# Minibinder designs against a deazaflavin-dependent oxidoreductase

The target is a deazaflavin-dependent oxidoreductase (nitroreductase family) from Actinomycetota.

Target sequence: MTNLILTVKGRRSGRWLRTGLFFGEDDGRYILVASGSAVTHTHPDWYLNVVANPGVGVQILAERFRARARTAEGPERDRLWRKMTALAPVYRTYEARSRRQIPVVILERV

Starting binder sequence: DIIKELKKKTSKALEKLGYEVISTAYFDLLNVINVFTEKNGMLYLFAYDLKTEKLIPIEGDGKEITAEQFKKYQ

Modelled complex:
Amino acid sequence: MTNLILTVKGRRSGRWLRTGLFFGEDDGRYILVASGSAVTHTHPDWYLNVVANPGVGVQILAERFRARARTAEGPERDRLWRKMTALAPVYRTYEARSRRQIPVVILERV
Amino acid sequence: DIIKELKKKTSKALEKLGYEVISTAYFDLLNVINVFTEKNGMLYLFAYDLKTEKLIPIEGDGKEITAEQFKKYQ
Repeated sequence: MTNLILTVKGRRSGRWLRTGLFFGEDDGRYILVASGSAVTHTHPDWYLNVVANPGVGVQILAERFRARARTAEGPERDRLWRKMTALAPVYRTYEARSRRQIPVVILERV
Repeated sequence: DIIKELKKKTSKALEKLGYEVISTAYFDLLNVINVFTEKNGMLYLFAYDLKTEKLIPIEGDGKEITAEQFKKYQ
């Protein structure tokens, strides 16, 4: 599993924040899973920021580019969820223990 | 609390080894703190396993850091 650095504008502060995240790839797009907490049943802050401010910066290895984020829905979300749980089975455990549906985020390079 | 303190300790240990800490994430069901770092423009991921008390490189060119090395750089 590889990781990236996401740069997203904070929904409260308005400042650009950097967060490291695991990602998968699908059809030239980058896939993130907002696992959050299985104890407090909360979305992670980076996800809430992405929903509010979907224009993001991405760094993979030494490459930096801009992307637009969206939350996957319906059959697209279900397909990507299966892909991501195959990469990291722990996401199934988070799903089983969470009282919320875990968001799947798609990043498309712009 | 203990997770916040462990995040600080692991970050400080990695910073002493020359890594810039970008963020940390606690995976409560795995009992792991992931520490995302950058060094010389490259990304390195480390995992502190709360059960074994080892800080282990997961991605990048980093090498496994033993409990002795972790304590040395506290």

All structures and binding changes described here are computed predictions, not experimental observations.

## 1. I22D and F36L

The starting binder is the first template, the best design so far against which swaps are judged. On its strands, I22 rests against target I5 and R18, and F36 covers target N3, G20 and L21. Swapping both gives a predicted loss. The model cannot place this design reliably. Adding a charge beside target I5 and shrinking the ring could each weaken nonpolar packing.

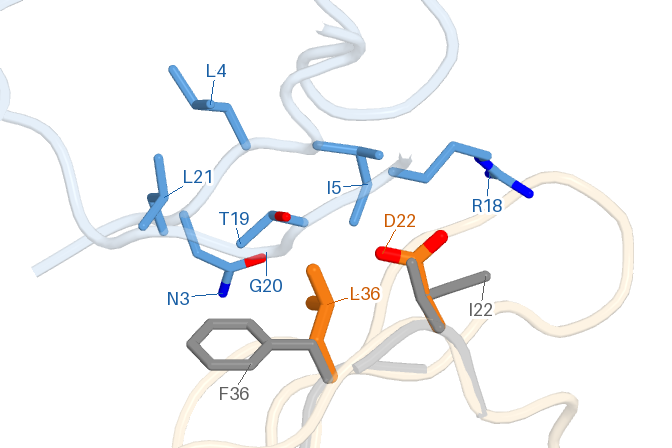
F36L and I22D overlaid on the template's pose near target I5, R18, G20 and L21, with old side chains gray, new ones orange and target residues blue. In every panel, a dashed line is a polar contact in that particular model; only those that persist from model to model count as bonds in the text.

## 2. I56Y

Binder I56, on the fourth strand, makes no consistent contact with the target. With tyrosine there, predicted binding is essentially unchanged and the template stays. Y56 is also out of contact, which probably explains the tolerance.

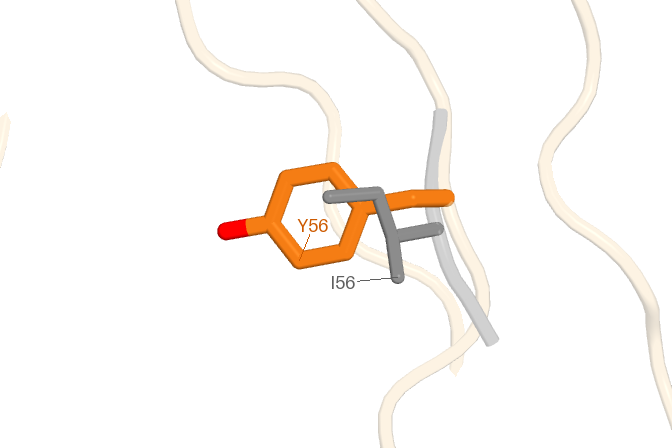
I56Y, with no target residue close enough to draw.

## 3. E38H

On the binder's second strand, E38 forms salt bridges with target R18 and R64. The model rates the histidine design level with the template, which is retained. H38 only grazes target Q59, while binder E20 now pairs with target R18 and may compensate.

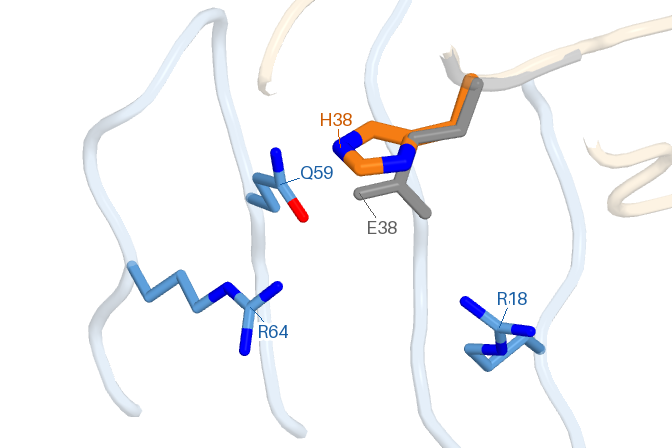
E38H with target R18, Q59 and R64.

## 4. N34I, E38N and L45H

Binder strand residues N34 and L45 both touch target F22, and E38 pairs with target R18 and R64. The swaps bring no clear predicted change and are set aside. I34 and H45 still meet target F22, now joined by binder F36, and H45 hydrogen-bonds to target N3. N38 is out of contact, but binder E20 again engages target R18. The salt bridges from position 38 appear replaceable.

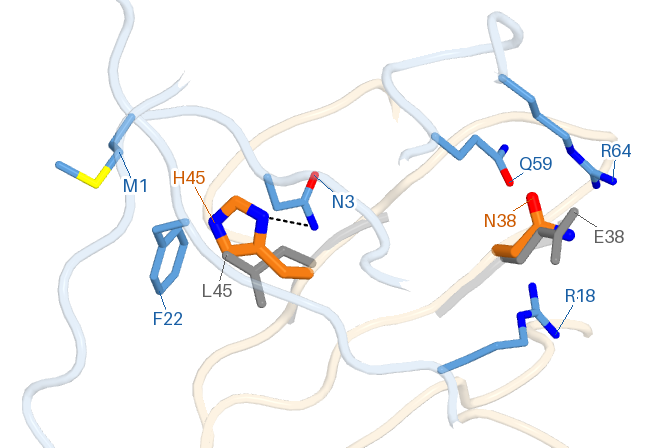
L45H and E38N with target N3, R18, F22 and R64.

## 5. F27V and F36T

Binder F27, on the first strand, lies against target F22 and Y94, while F36 covers target N3, G20 and L21. By the model, this design is less likely to bind, so neither swap is kept. No dependable pose emerges. Small branched side chains probably cannot fill the space of the rings, although the two effects cannot be separated.

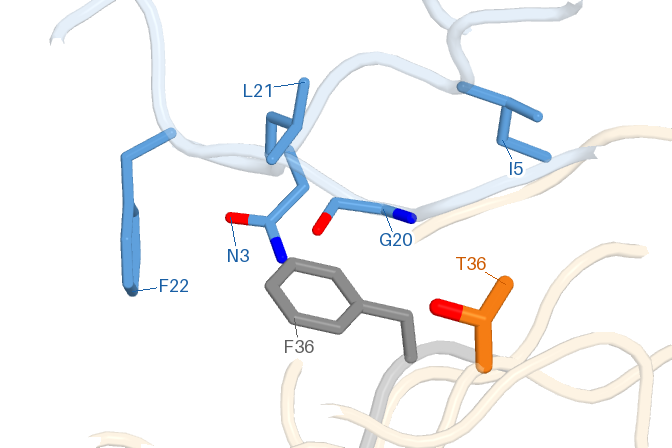
F36T with target N3, G20, L21 and F22.

## 6. D28W

Binder loop residue D28 hydrogen-bonds to target S37 and Y94 and to the backbone of A38 and V39, and also touches V39. Tryptophan leaves predicted binding about the same, and the template stands. W28 lies against target A38, Y94 and R97, while binder L29 trades target A38 and Y94 for V90. The ring's broad surface may offset the lost hydrogen bonds.

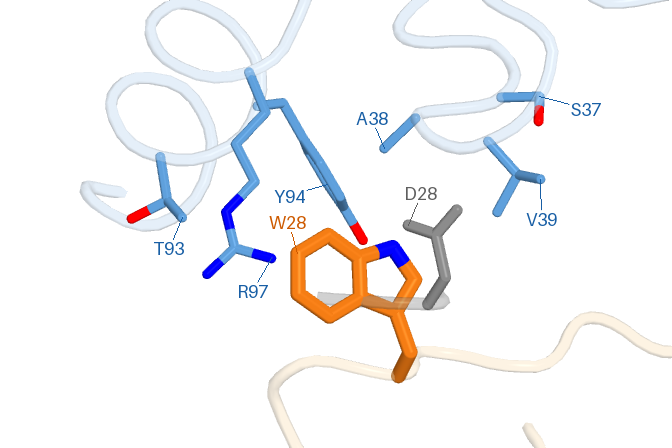
D28W with target S37, A38, V39, Y94 and R97.

## 7. M42L

Binder M42, on the third strand, only brushes target L61. The swap yields neither a predicted gain nor a loss and is dropped. L42 has no lasting contact, suggesting that the original touch contributes little.

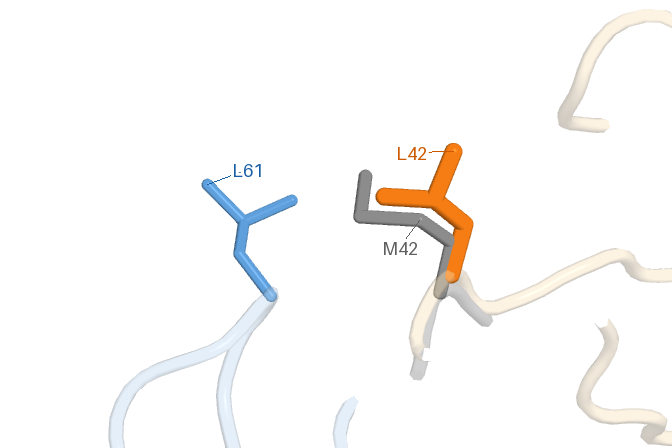
M42L with target L61.

## 8. A25M, N34F and L45A

Across three binder strands, A25 makes no consistent target contact, whereas N34 and L45 touch target F22. The result is a large predicted gain, and this design becomes the template.

M25 reaches target L21, F34 sits against target F22, and A45 only skims target N3 and F22. Binder F36 and I58 now touch target F22 as well. A plausible reading is that the new ring and the room freed at position 45 let a hydrophobic pocket close around target F22. No swap can be credited alone.

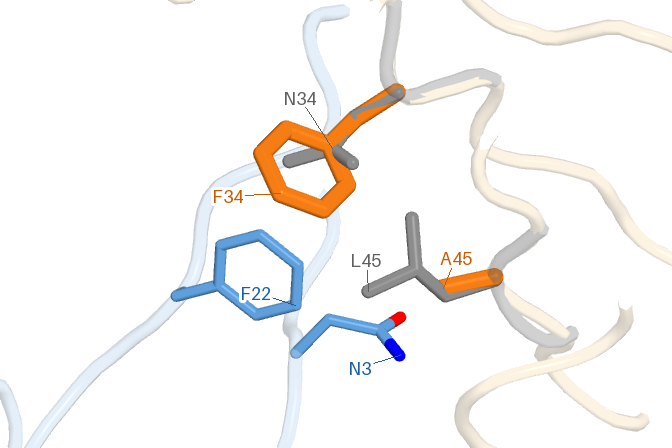
L45A and N34F with target N3 and F22.

## 9. S23N

Binder S23, on the first strand, hydrogen-bonds to the backbone of target G20. Asparagine makes the design more likely to bind, by the model, and enters the template.

N23 keeps that bond and adds contact with target T19. Binder I22 also reaches target T19, binder E20 pairs with target R18, and binder F27 meets target V90. Meanwhile, binder D28 lets go of target S37, A38 and V39. The longer polar side chain may seat the binder more closely along the target strand.

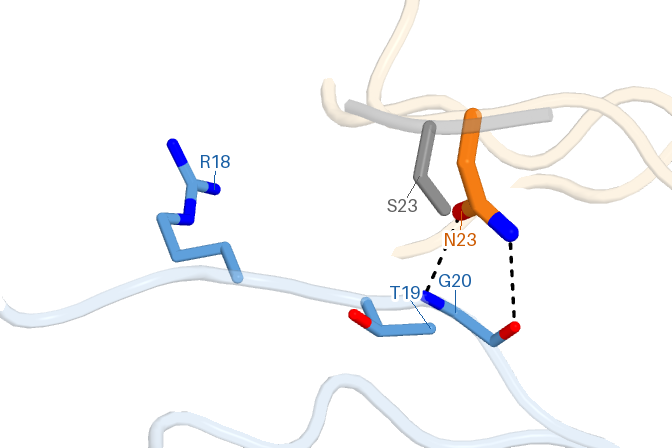
S23N with target R18, T19 and G20.

## 10. D61K

Binder D61 sits in a loop with no persistent target contact. Reversing its charge is neutral in the prediction, and the swap is not retained. K61 merely grazes target L61, so charge probably matters little here.

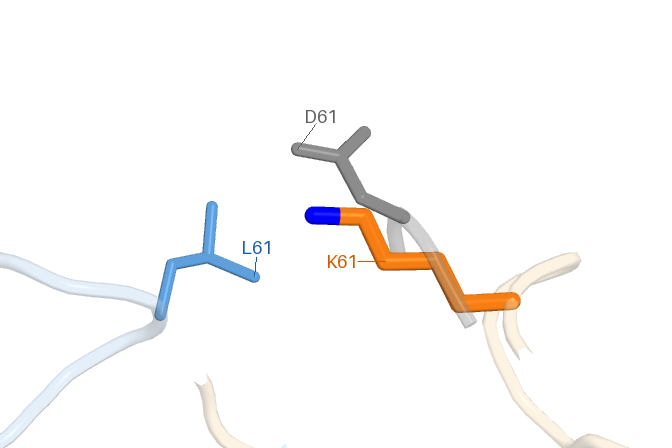
D61K with target L61, the old binder overlaid on the new pose.

## 11. M25L

In the current template, binder M25 leans on target F22. The leucine design is about as likely to bind, by the model, and methionine stays. L25 makes only a glancing contact with target G20, suggesting that position 25 need not reach F22.

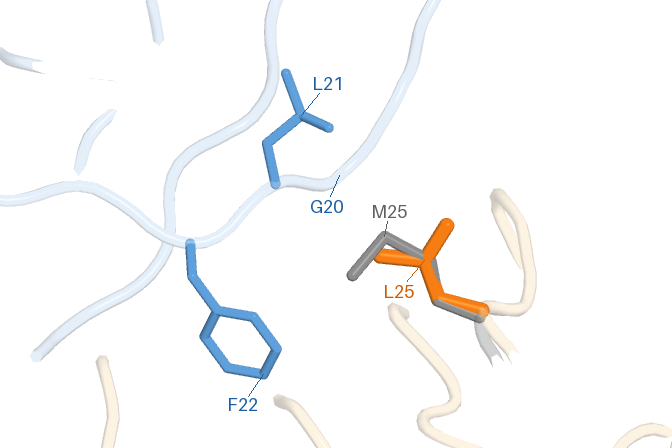
M25L with target G20, L21 and F22.

## 12. F36H and L43V

Binder F36 spans target N3, G20, L21 and F22, and L43, on the third strand, lies against target N3, L4 and I5. A predicted loss follows, leaving the template in place.

H36 keeps the same neighbors and hydrogen-bonds to target N3. V43 retains target I5 but exchanges N3 and L4 for Q59 and L61, forming a backbone hydrogen bond with the latter. The added bonds may not repay a more polar ring and a shorter aliphatic side chain.

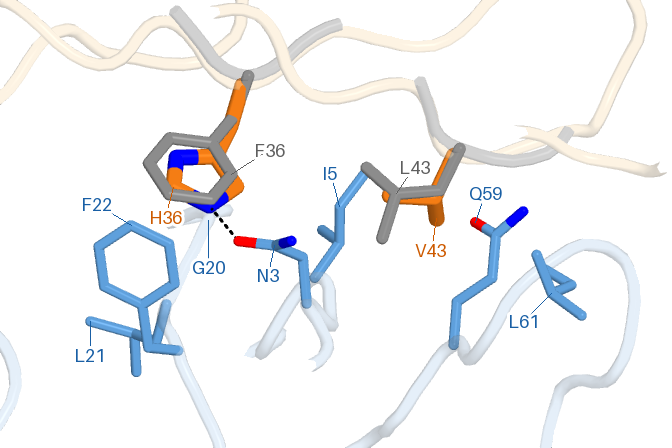
F36H and L43V with target N3, I5, L21, F22, Q59 and L61.

## 13. E20W, N23R and L43M

Binder E20 pairs with target R18, N23 touches target T19 and bonds to the G20 backbone, and L43 meets target N3, L4 and I5. The predicted loss is large, and all three swaps are discarded. The model finds no trustworthy arrangement of the complex. Removing an acid and adding an arginine near target R18 could cause repulsion, and the bulkier side chains may fit poorly.

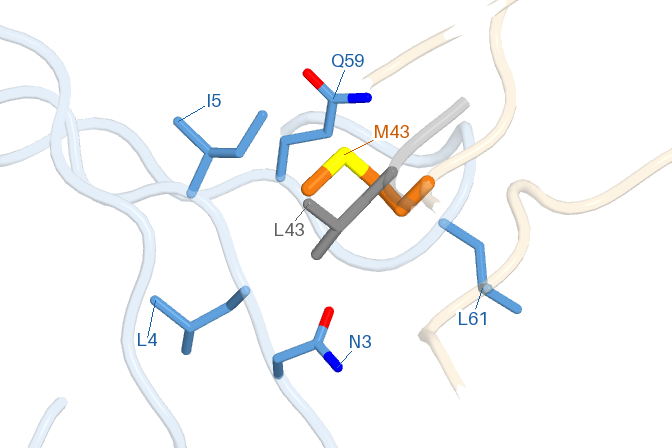
L43M overlaid on the template's pose, with target N3, L4 and I5.

## 14. D28W and E59K

Binder D28 now hydrogen-bonds to target Y94 and forms a salt bridge with target R97, while loop residue E59 touches target T2. This pair is less likely to bind, by the model, and is not adopted.

W28 lies against target A38, Y94 and R97 and keeps the backbone bond to Y94, but cannot form the salt bridge. Binder L29 loses target R97, and K59 is out of contact. D28W is neutral in design 6, so either the aspartate matters more with R97 as its partner or E59K contributes.

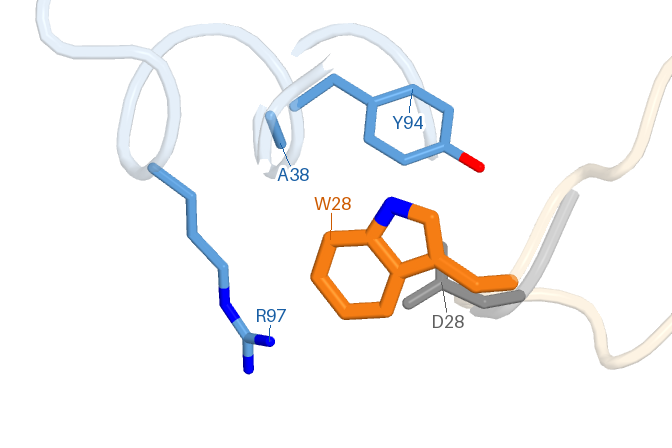
D28W with target A38, Y94 and R97.

## 15. I58L and E59K

These binder loop neighbors touch different target residues: I58 meets F22 and E59 meets T2. Together the swaps produce a predicted gain and form the new template.

L58 and K59 keep the same partners, so the contacts do not explain the gain. Leucine may fit target F22 better, but neither swap is tested alone. The acceptance of K59 here makes D28W the likelier source of the loss in design 14.

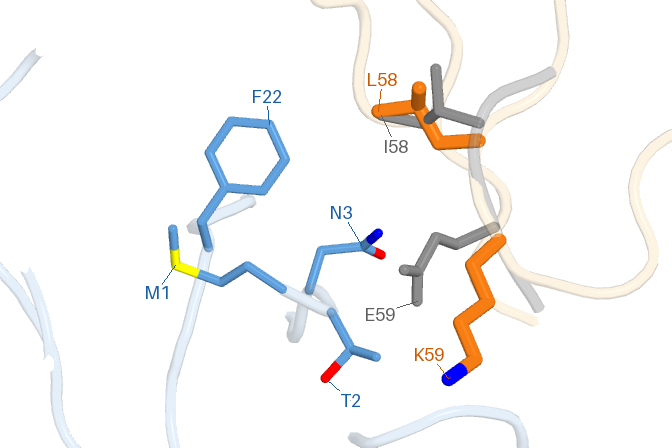
E59K and I58L with target T2 and F22.

## 16. E38H

Binder E38 still pairs with target R18 and R64 in this template. Predicted binding holds steady with histidine, and the swap is not carried forward. H38 settles against target I5, while binder L43 shifts from target N3 to Q59. As in design 3, these salt bridges seem dispensable.

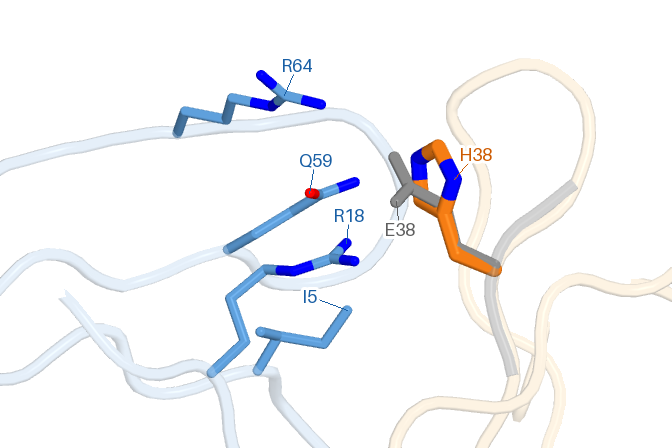
E38H with target I5, R18, Q59 and R64.

## 17. E38H, K63I and F70L

Binder E38 pairs with target R18 and R64, while K63, in a loop, and F70, in the second helix, have no regular target contact. The combination shows a predicted loss and is set aside.

H38 again rests on target I5, and I63 and L70 remain out of contact, so the interface offers no clear explanation. Since E38H alone is neutral, one or both of the other swaps may disturb the binder's own fold.

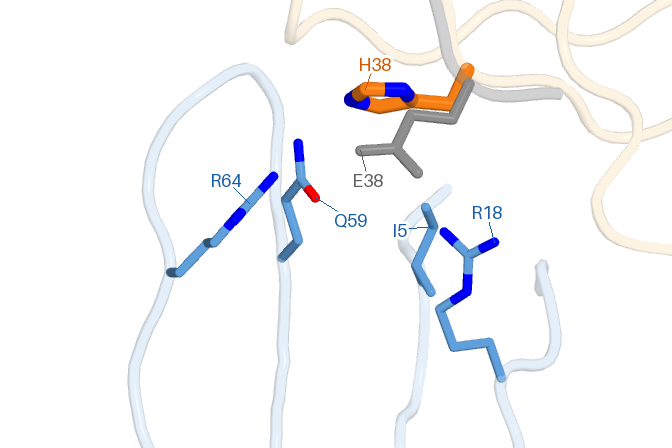
E38H with target I5, R18, Q59 and R64.

## 18. I56S

Binder I56 still has no stable contact with the target. Serine makes no appreciable predicted difference, and the template is kept. S56 also stays clear, although binder D61 gains a hydrogen bond to target N3. Together with design 2, this suggests that position 56 accepts both large and small side chains.

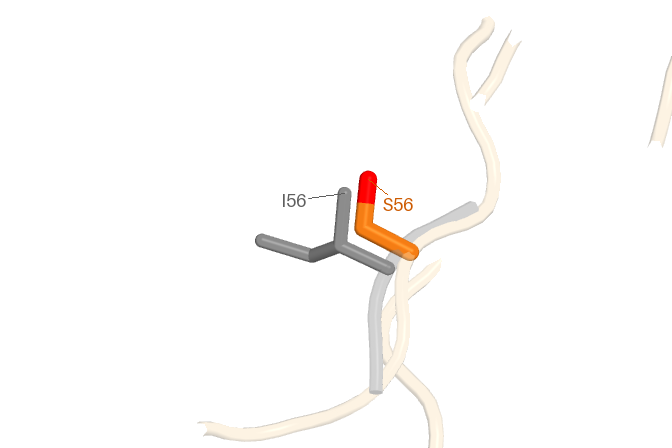
I56S, with no target residue near enough to show.

## 19. D28W, F34I and G41N

Binder D28 engages target Y94 and R97, F34 sits against target F22, and the backbone of loop residue G41 hydrogen-bonds to target Q59. By the model, this design is far less likely to bind, and the template is unchanged.

W28 again gives up the salt bridge, I34 still touches target F22, and N41 bonds to target R64 instead of Q59. Binder M25 loses target F22, and binder F27 loses target V90 and Y91. The hydrophobic center appears to loosen, and replacing glycine may strain the loop, but no single swap is isolated.

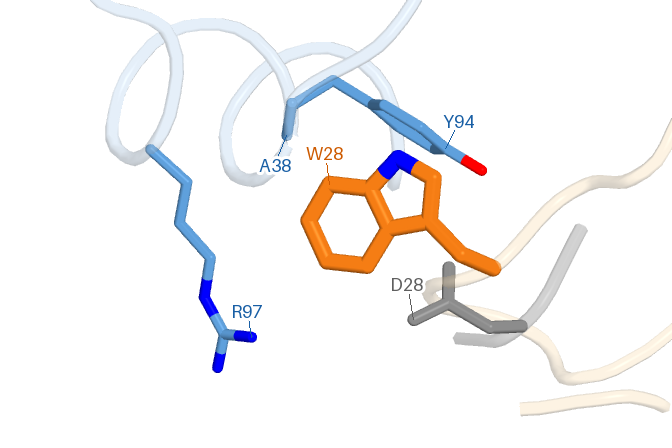
D28W with target A38, Y94 and R97.

## What the predictions favor

The best overall is design 15, which carries S23N, A25M, N34F, L45A, I58L and E59K. It has a confidently modelled interface and a large predicted gain over the starting binder.

Final binder sequence: DIIKELKKKTSKALEKLGYEVINTMYFDLLNVIFVFTEKNGMLYAFAYDLKTEKLIPLKGDGKEITAEQFKKYQ

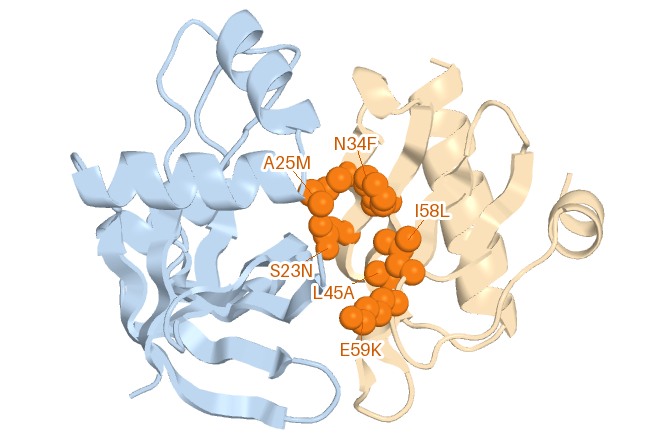
The final complex, with the target pale blue, the binder pale orange and side chains that differ from the start as orange spheres.

The predictions favor a hydrophobic pocket around target F22, with aromatic rings at binder 34 and 36, methionine or leucine at 25, leucine at 58 and a small residue at 45. Nonpolar binder F27, L29 and L30 cover the target's helical patch of V90, Y91, T93 and Y94, while binder I22 and L43 flank target I5.

Among polar contacts, the model prefers asparagine at binder 23, against target T19 and the G20 backbone, and appears to prefer aspartate at 28 once it pairs with target R97. Binder positions 38, 42, 56 and 61 tolerate the single swaps tried.

Combinations that shrink the template's rings at 27, 34, 36 or 70, put a charge at 22, or add bulk at 20 and 23 all bring predicted losses. These swaps are best avoided, though each is tested only alongside others.